# Mutating an antibody Fv against an HMA domain-containing protein

The target was a heavy-metal-associated (HMA) domain-containing protein from Actinomycetota, possibly a single domain of the full protein. The binding site spanned a helical face and its neighboring loops.

Target sequence: MEMTLETTLKITGMHCQSCAQRLSQRLERRDGVIKADVDVAGTAKVRYDENRVNAEQLGQVVCTAGFELV

Starting Fv: VH: QVQLVQSGAEVKKPGSSVKVSCRASGGTSSNYIISWVRQAPGQGLEWMGGIFLLSGTAHYAQKFQGRVTITADASTSTAYMELSSLRSEDTAVYYCARRDLYDLDDSEYHPRGLAYWGQGTLVTVSS VL: AIRMTQSPSSVSASVGDRVTITCRASQSISSYLAWYQQKPGKAPKLLIYSASRLESGVPSRFSGSGSGTDFTLTISSLQPEDFATYYCQQTFRAPRTFGPGTKVDIK

A model of the two together, with the target as the first chain:
Amino acid sequence: MEMTLETTLKITGMHCQSCAQRLSQRLERRDGVIKADVDVAGTAKVRYDENRVNAEQLGQVVCTAGFELV
Amino acid sequence: QVQLVQSGAEVKKPGSSVKVSCRASGGTSSNYIISWVRQAPGQGLEWMGGIFLLSGTAHYAQKFQGRVTITADASTSTAYMELSSLRSEDTAVYYCARRDLYDLDDSEYHPRGLAYWGQGTLVTVSS
Amino acid sequence: AIRMTQSPSSVSASVGDRVTITCRASQSISSYLAWYQQKPGKAPKLLIYSASRLESGVPSRFSGSGSGTDFTLTISSLQPEDFATYYCQQTFRAPRTFGPGTKVDIK
């Protein structure tokens, strides 16, 4: 059964809009991610297809981008 | 190469505050996190918080939220940890440690542990 | 916060023994786990990062494995300088909590 889920990741280490935009782009390039709305203040709201990606893998994208999950 | 040098030992009374400094030198990166880790006598390691040196963004373990303030001066490559409302249970060696960050374009990001450690600062809280 | 446990809390071993230490996280941390060695009066020393990657200068008798919630540190042939306390640390999210430690003593 296909399901679109939404999660909000809490993030520290972002300090500018270009950092937030690059993280949004990296999240949206991940197979299964539909939309990533990243706020420089420390959140990423991610809508995704649970059959193609999971929240742990989304967390890995944040870490590989050089930020820290909270 | 990378060296972290901390301020000297301190003896404090309950209810007071302590501020420990950690000066980083060497290395080729300016993009790193300074973490603060303490160890009470005979006990394990306890992560307190950290700071991204470039952005100045600090984050804390919940246990210390409200009592600890971590700051940095990027121009001197120095991080500071201030712990307020000291109690005897705060007697510990306080370490700073450094983790370098990689560029956002690195396709093989492997998050490093705390590779570089200061010598430790003993803080003794006694009446 | 992600809770970390270690097993055993201590072990007595002889030079040449194979020693295995386990670390368990209360939730998945992917492969984001580090191992440290600490000797009395000294700062910890990083041995392994990202579960299985050996830090530069660390002898090859140290190895790490695991992902998700269960991780191991193995010393393939214990040397006299390896008697120390070993800590794991999850490096997935703040707070970056440590395990309680495993003391490796001479038998």

The structures and binding outcomes here were all calculated, and none was measured. Antibody residues carry H: for heavy or L: for light and are numbered sequentially along each chain. Unprefixed residues belong to the target.

At the start, the light chain met the helix around E56, Q60 and C63 and the loop residues L69 and V70. The heavy chain reached T12, G13, H15, C63 and T64, and both chains formed salt bridges with E68. Each round mutated the current lead and was compared with it.

## Round 1: Y to I at position L:32

With isoleucine replacing this CDR-L1 tyrosine, computed binding went up, and the variant became the current lead. Tyrosine had rested against Q60 and C63. Isoleucine kept only C63, while L:S28 gained packing on E56. A compact hydrophobic group may suit the cysteine and let the loop settle closer.

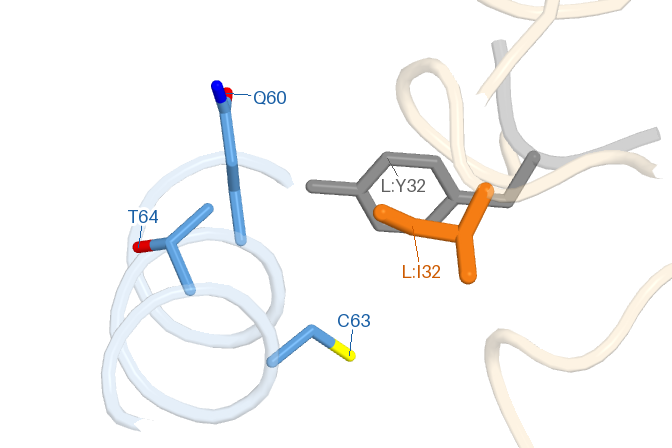
Y to I at position L:32 near Q60, C63 and T64, with the old side chain gray, the new one orange and target residues blue. The close-ups each come from a single predicted structure, whose polar contacts are dashed; the discussion ignores those that don't recur across predictions.

## Round 2: I to V at position H:33, P to G at position H:111

Valine in CDR-H1 and glycine in CDR-H3 together ranked worse. Either residue at H:33 only grazed E68, but glycine gave up most of the proline's contact with C63. New contacts from H:L101 to G66 and L:S30 to E56 apparently did not compensate. Losing the rigid ring is a plausible cause.

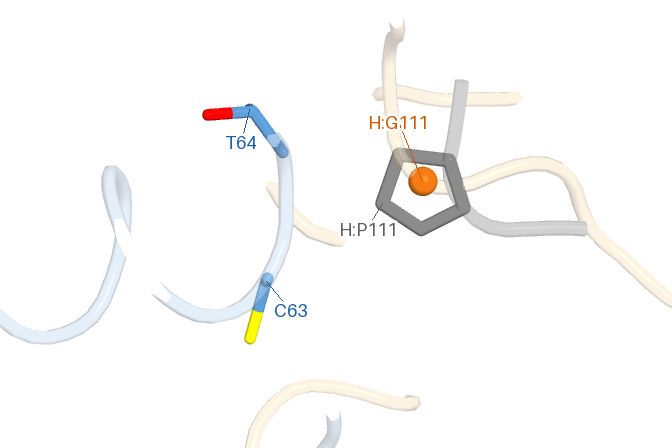
P to G at position H:111 beside C63 and T64.

## Round 3: S to D at position L:28, R to L at position L:93

Computed binding fell sharply with aspartate in CDR-L1 and leucine in CDR-L3, and no reliable complex emerged. L:S28 had hydrogen-bonded to E56, which aspartate could repel. L:R93 had lain against L69 and V70, bonding to the V70 backbone. Either change could have been responsible.

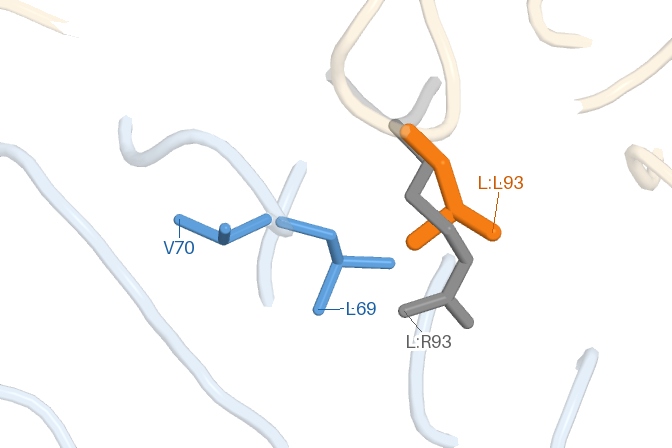
R to L at position L:93 near L69 and V70.

## Round 4: F to S at position L:92

Serine at this CDR-L3 position ranked far worse, leaving the binding mode uncertain. Phenylalanine had covered G59, C63 and L69. Glycine leaves room for a ring to lie against a helix, and a small polar serine probably could not fill that nonpolar space.

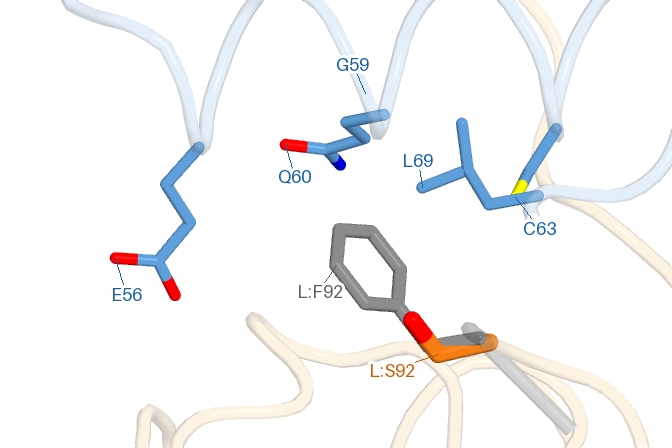
F to S at position L:92 with G59, C63 and L69.

## Round 5: S to R at position L:30, R to P at position L:96

Arginine in CDR-L1 plus proline in CDR-L3 sent computed binding far down, without a dependable pose. L:S30 had touched and hydrogen-bonded to Q60, and L:R96 had paired with E68. Proline cannot supply that salt bridge, though the incoming arginine may also have hurt.

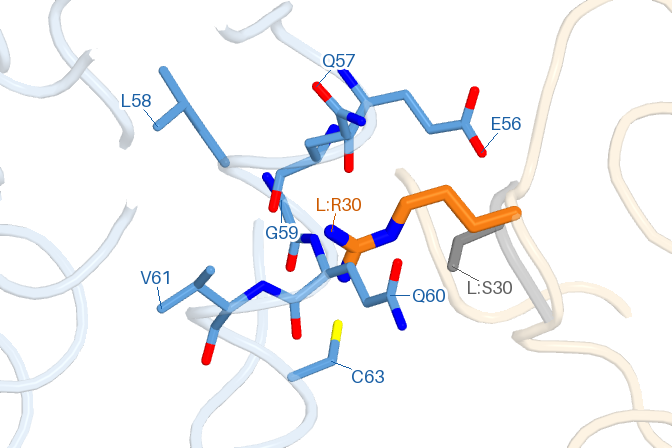
S to R at position L:30, overlaid on the earlier pose, near E56, Q57 and Q60.

## Round 6: L to P at position H:54, R to I at position L:93

Proline in CDR-H2 and isoleucine in CDR-L3 ranked better, and both were carried forward. Proline kept the leucine's contact with H15, perhaps stiffening the loop. Isoleucine still covered L69 and V70 but lost the hydrogen bond.

Elsewhere, H:I33 and H:R99 gained packing on E68 and L:F92 on E56, while H:F52 left T12 and E68. Neither mutation could be credited alone.

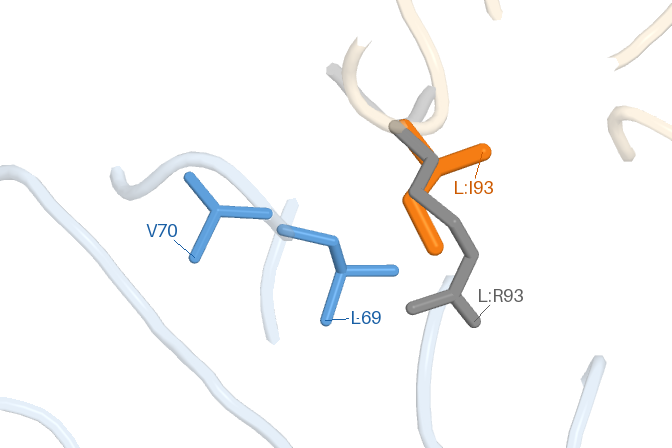
R to I at position L:93 beside L69 and V70.

## Round 7: Y to F at position H:102, F to H at position L:92

The variant with phenylalanine in CDR-H3 and histidine in CDR-L3 ranked far worse and could not be placed reliably. H:Y102, which had leaned on G66, lost only its hydroxyl. L:92 received a smaller, polar ring, likely a poor match for G59, C63 and L69.

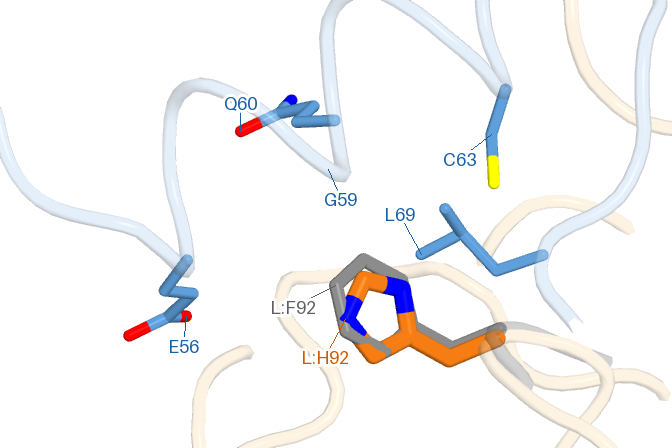
F to H at position L:92 near G59, C63 and L69.

## Round 8: Y to S at position H:102, F to L at position L:92

Computed binding went down with serine and leucine at these positions. Serine merely brushed R22 and G66. Leucine held G59 and L69 but missed E56 and C63, and H:L104 left R22. Both replacements covered less surface, suggesting that greasiness alone could not replace the rings.

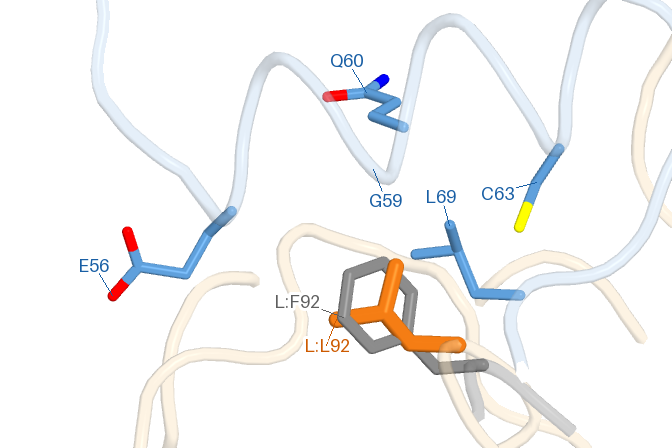
F to L at position L:92 with E56, G59, C63 and L69.

## Round 9: N to Q at position H:31, R to S at position H:99

Glutamine in CDR-H1 with serine in CDR-H3 brought a steep drop in computed binding, and no trustworthy structure. H:N31 had hydrogen-bonded to H15, a geometry that a longer amide might disturb. Serine also removed the charge with which H:R99 had paired with E68, arguably the larger loss.

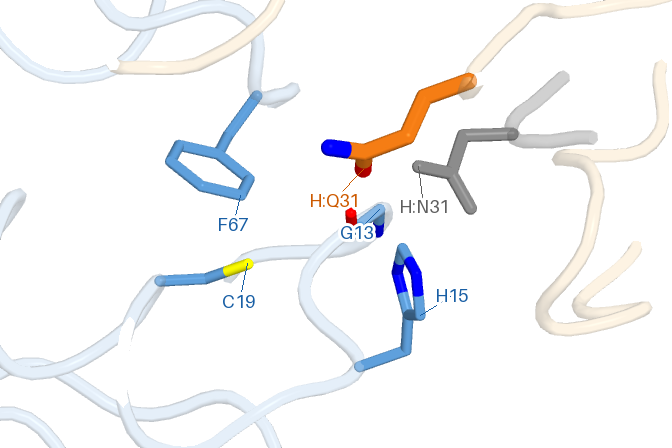
N to Q at position H:31 near G13 and H15.

## Round 10: P to G at position H:54, Y to H at position H:102

This glycine and histidine combination ranked worse. Glycine had no consistent target contact where proline had met H15. Histidine only skimmed A65 and G66, where tyrosine had sat against G66. Thinner coverage of both target loops could explain the result.

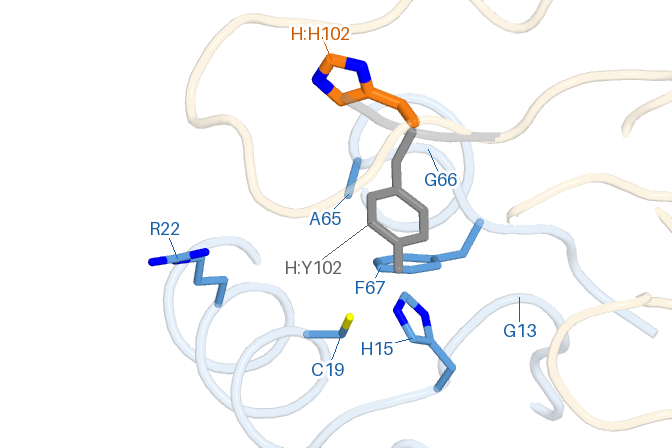
Y to H at position H:102 near A65 and G66.

## Round 11: A to K at position L:94

Lysine at this CDR-L3 site lowered computed binding. It preserved alanine's backbone hydrogen bond with L69 and contact with V70, and added a salt bridge to E68, while H:L104 left R22. Since E68 already had arginine partners, extra charge may have cost more in crowding and desolvation than it returned.

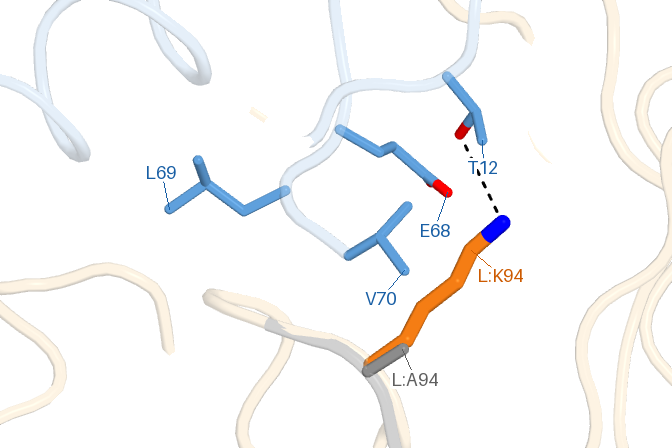
A to K at position L:94 with E68, L69 and V70.

## Round 12: L to F at position H:101, F to Y at position L:92

Phenylalanine in CDR-H3 and tyrosine in CDR-L3 ranked worse. H:F101 spread beyond G13 to G66, F67 and E68, and the heavy chain gained contacts at H15 and T64 while losing one at R22. L:Y92 hydrogen-bonded to the E56 backbone but left C63. That lost packing may have outweighed the additions.

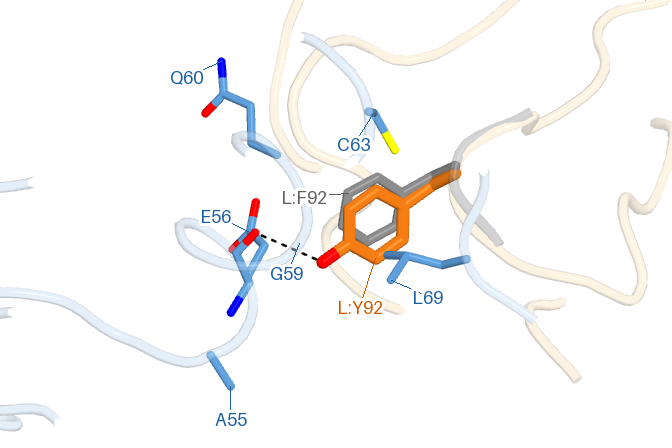
F to Y at position L:92 near E56, G59, C63 and L69.

## Round 13: P to S at position H:111

Computed binding declined when serine replaced this CDR-H3 proline. Serine hardly reached C63, and H:L104 again left R22. Tested alone, this mutation supported the idea that proline contributed nonpolar contact, loop shape or both.

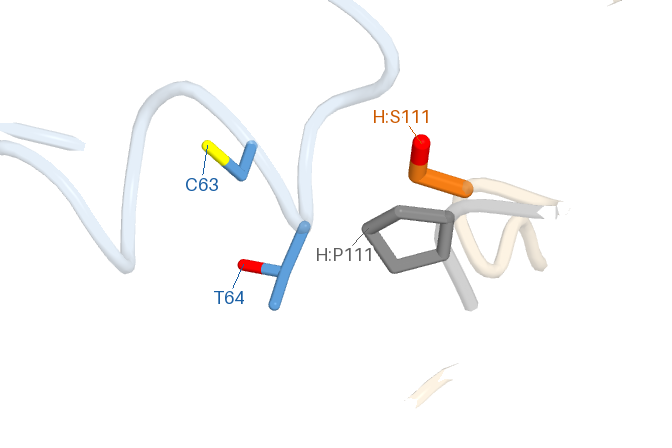
P to S at position H:111 beside C63 and T64.

## Round 14: P to Q at position H:54, P to W at position H:111

Exchanging the prolines for glutamine and tryptophan ranked far worse, with no credible docked arrangement. The originals had met H15 and C63, respectively. Both loops lost a backbone constraint, and tryptophan may have been too bulky beside the helix.

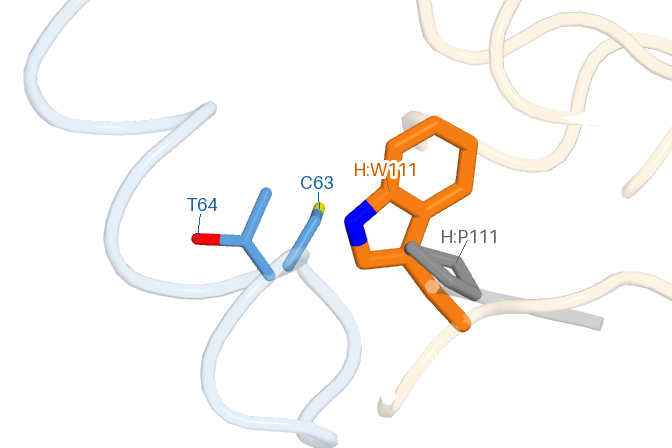
P to W at position H:111 near C63 and T64.

## Round 15: S to F at position L:30, I to R at position L:93

With phenylalanine in CDR-L1 and arginine restored in CDR-L3, computed binding rose, making this the current lead. L:F30 traded serine's hydrogen bond to Q60 for packing across E56, Q57 and Q60. Such polar side chains have methylene stems on which a ring can rest.

L:R93 kept L69 but not V70, L:F92 left E56, and H:L104 left R22. The new ring seemed the likelier benefit, though it was not tested separately.

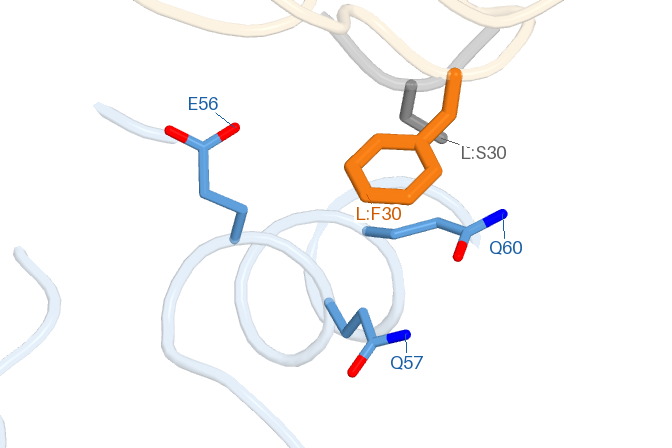
S to F at position L:30 with E56, Q57 and Q60.

## Round 16: F to R at position L:30

Arginine here ranked far worse, and the complex became uncertain. Although E56 offered an opposite charge nearby, a flexible cation apparently could not replace the flat ring across E56, Q57 and Q60. This suggested that arginine had also contributed to the round 5 decline.

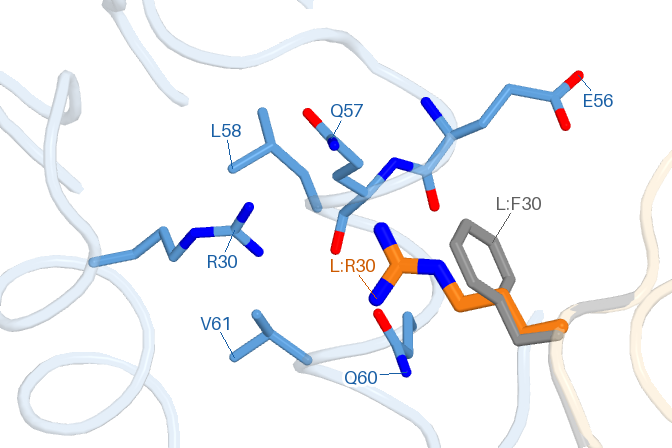
F to R at position L:30, overlaid on the earlier pose, near E56, Q57 and Q60.

## Round 17: A to I at position L:94

Isoleucine left computed binding essentially unchanged, so alanine stayed. Both made the backbone bond with L69 and touched V70. H:H59 gained packing on T12, while H:L101 left E68 and L:R96 lost its bond to the L69 backbone. The larger side chain seemed to offer no net benefit.

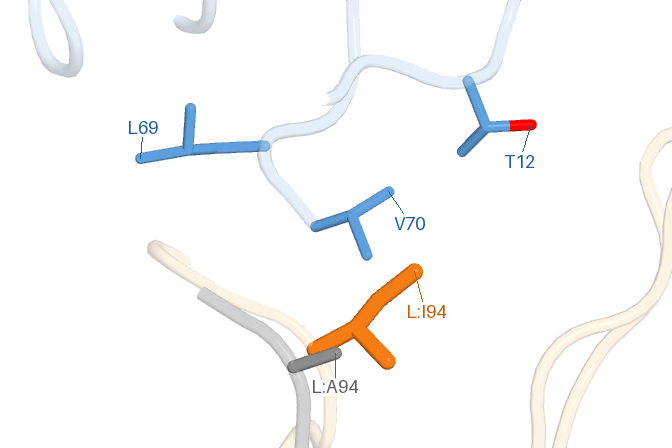
A to I at position L:94 near T12, L69 and V70.

## Round 18: S to I at position L:28, F to L at position L:30

Isoleucine and leucine in CDR-L1 drove computed binding far down. L:I28 pressed on E56, which serine had only grazed, and L:L30 retained E56 and Q60 but lost Q57. These modest contact changes did not explain so large a drop.

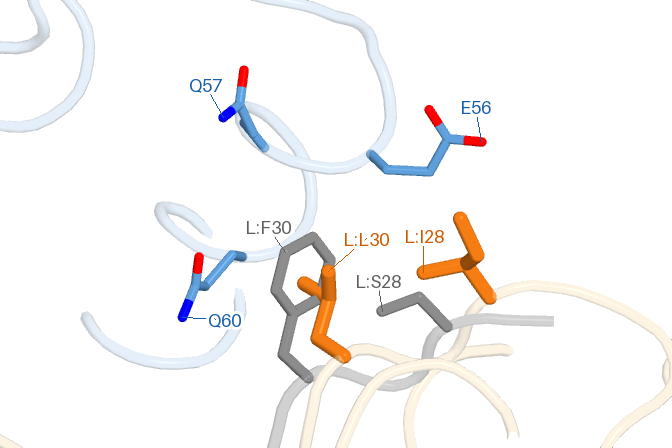
S to I at position L:28 and F to L at position L:30 beside E56, Q57 and Q60.

## The resulting design

The round 15 variant was the overall best, ranking far better than the start with a confidently predicted interface. It carried H:P54, L:F30 and L:I32, with L:93 back at its original arginine.

Final Fv: VH: QVQLVQSGAEVKKPGSSVKVSCRASGGTSSNYIISWVRQAPGQGLEWMGGIFLPSGTAHYAQKFQGRVTITADASTSTAYMELSSLRSEDTAVYYCARRDLYDLDDSEYHPRGLAYWGQGTLVTVSS VL: AIRMTQSPSSVSASVGDRVTITCRASQSIFSILAWYQQKPGKAPKLLIYSASRLESGVPSRFSGSGSGTDFTLTISSLQPEDFATYYCQQTFRAPRTFGPGTKVDIK

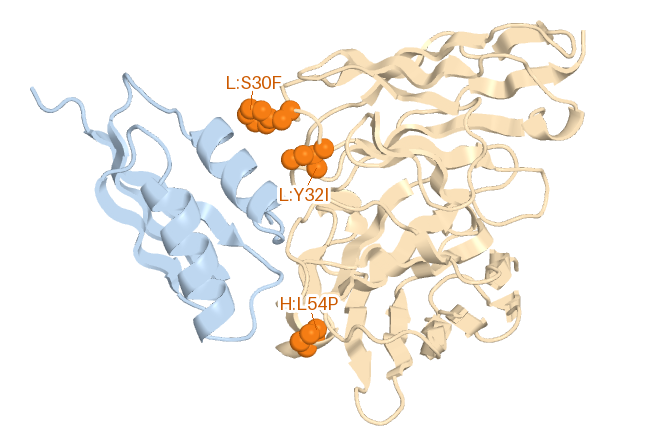
The final complex, with the target pale blue, the binder pale orange and side chains differing from the start as orange spheres.

## What this target wants from a binder

The predictions favored shaped, nonpolar coverage of the helix: phenylalanine at L:30 over E56, Q57 and Q60, phenylalanine at L:92 over G59, C63 and L69, and compact L:I32 and H:P111 against C63. Every variant replacing L:F92 or H:P111 ranked worse.

On the loops, they favored keeping arginines H:R99 and L:R96 paired with E68, H:Y102 against G66 and R22, and H:F52 and H:P54 against H15, although the support came from contacts and paired mutations. L:94 bonded to L69 through its backbone, so alanine sufficed. L:93 accommodated arginine or isoleucine.

The predictions argued against arginine at L:30, lysine at L:94, and small polar residues at L:92 or H:111. New salt bridges and hydrogen bonds did not guarantee better computed binding, so preserving the close fit around C63 looked like the safer priority.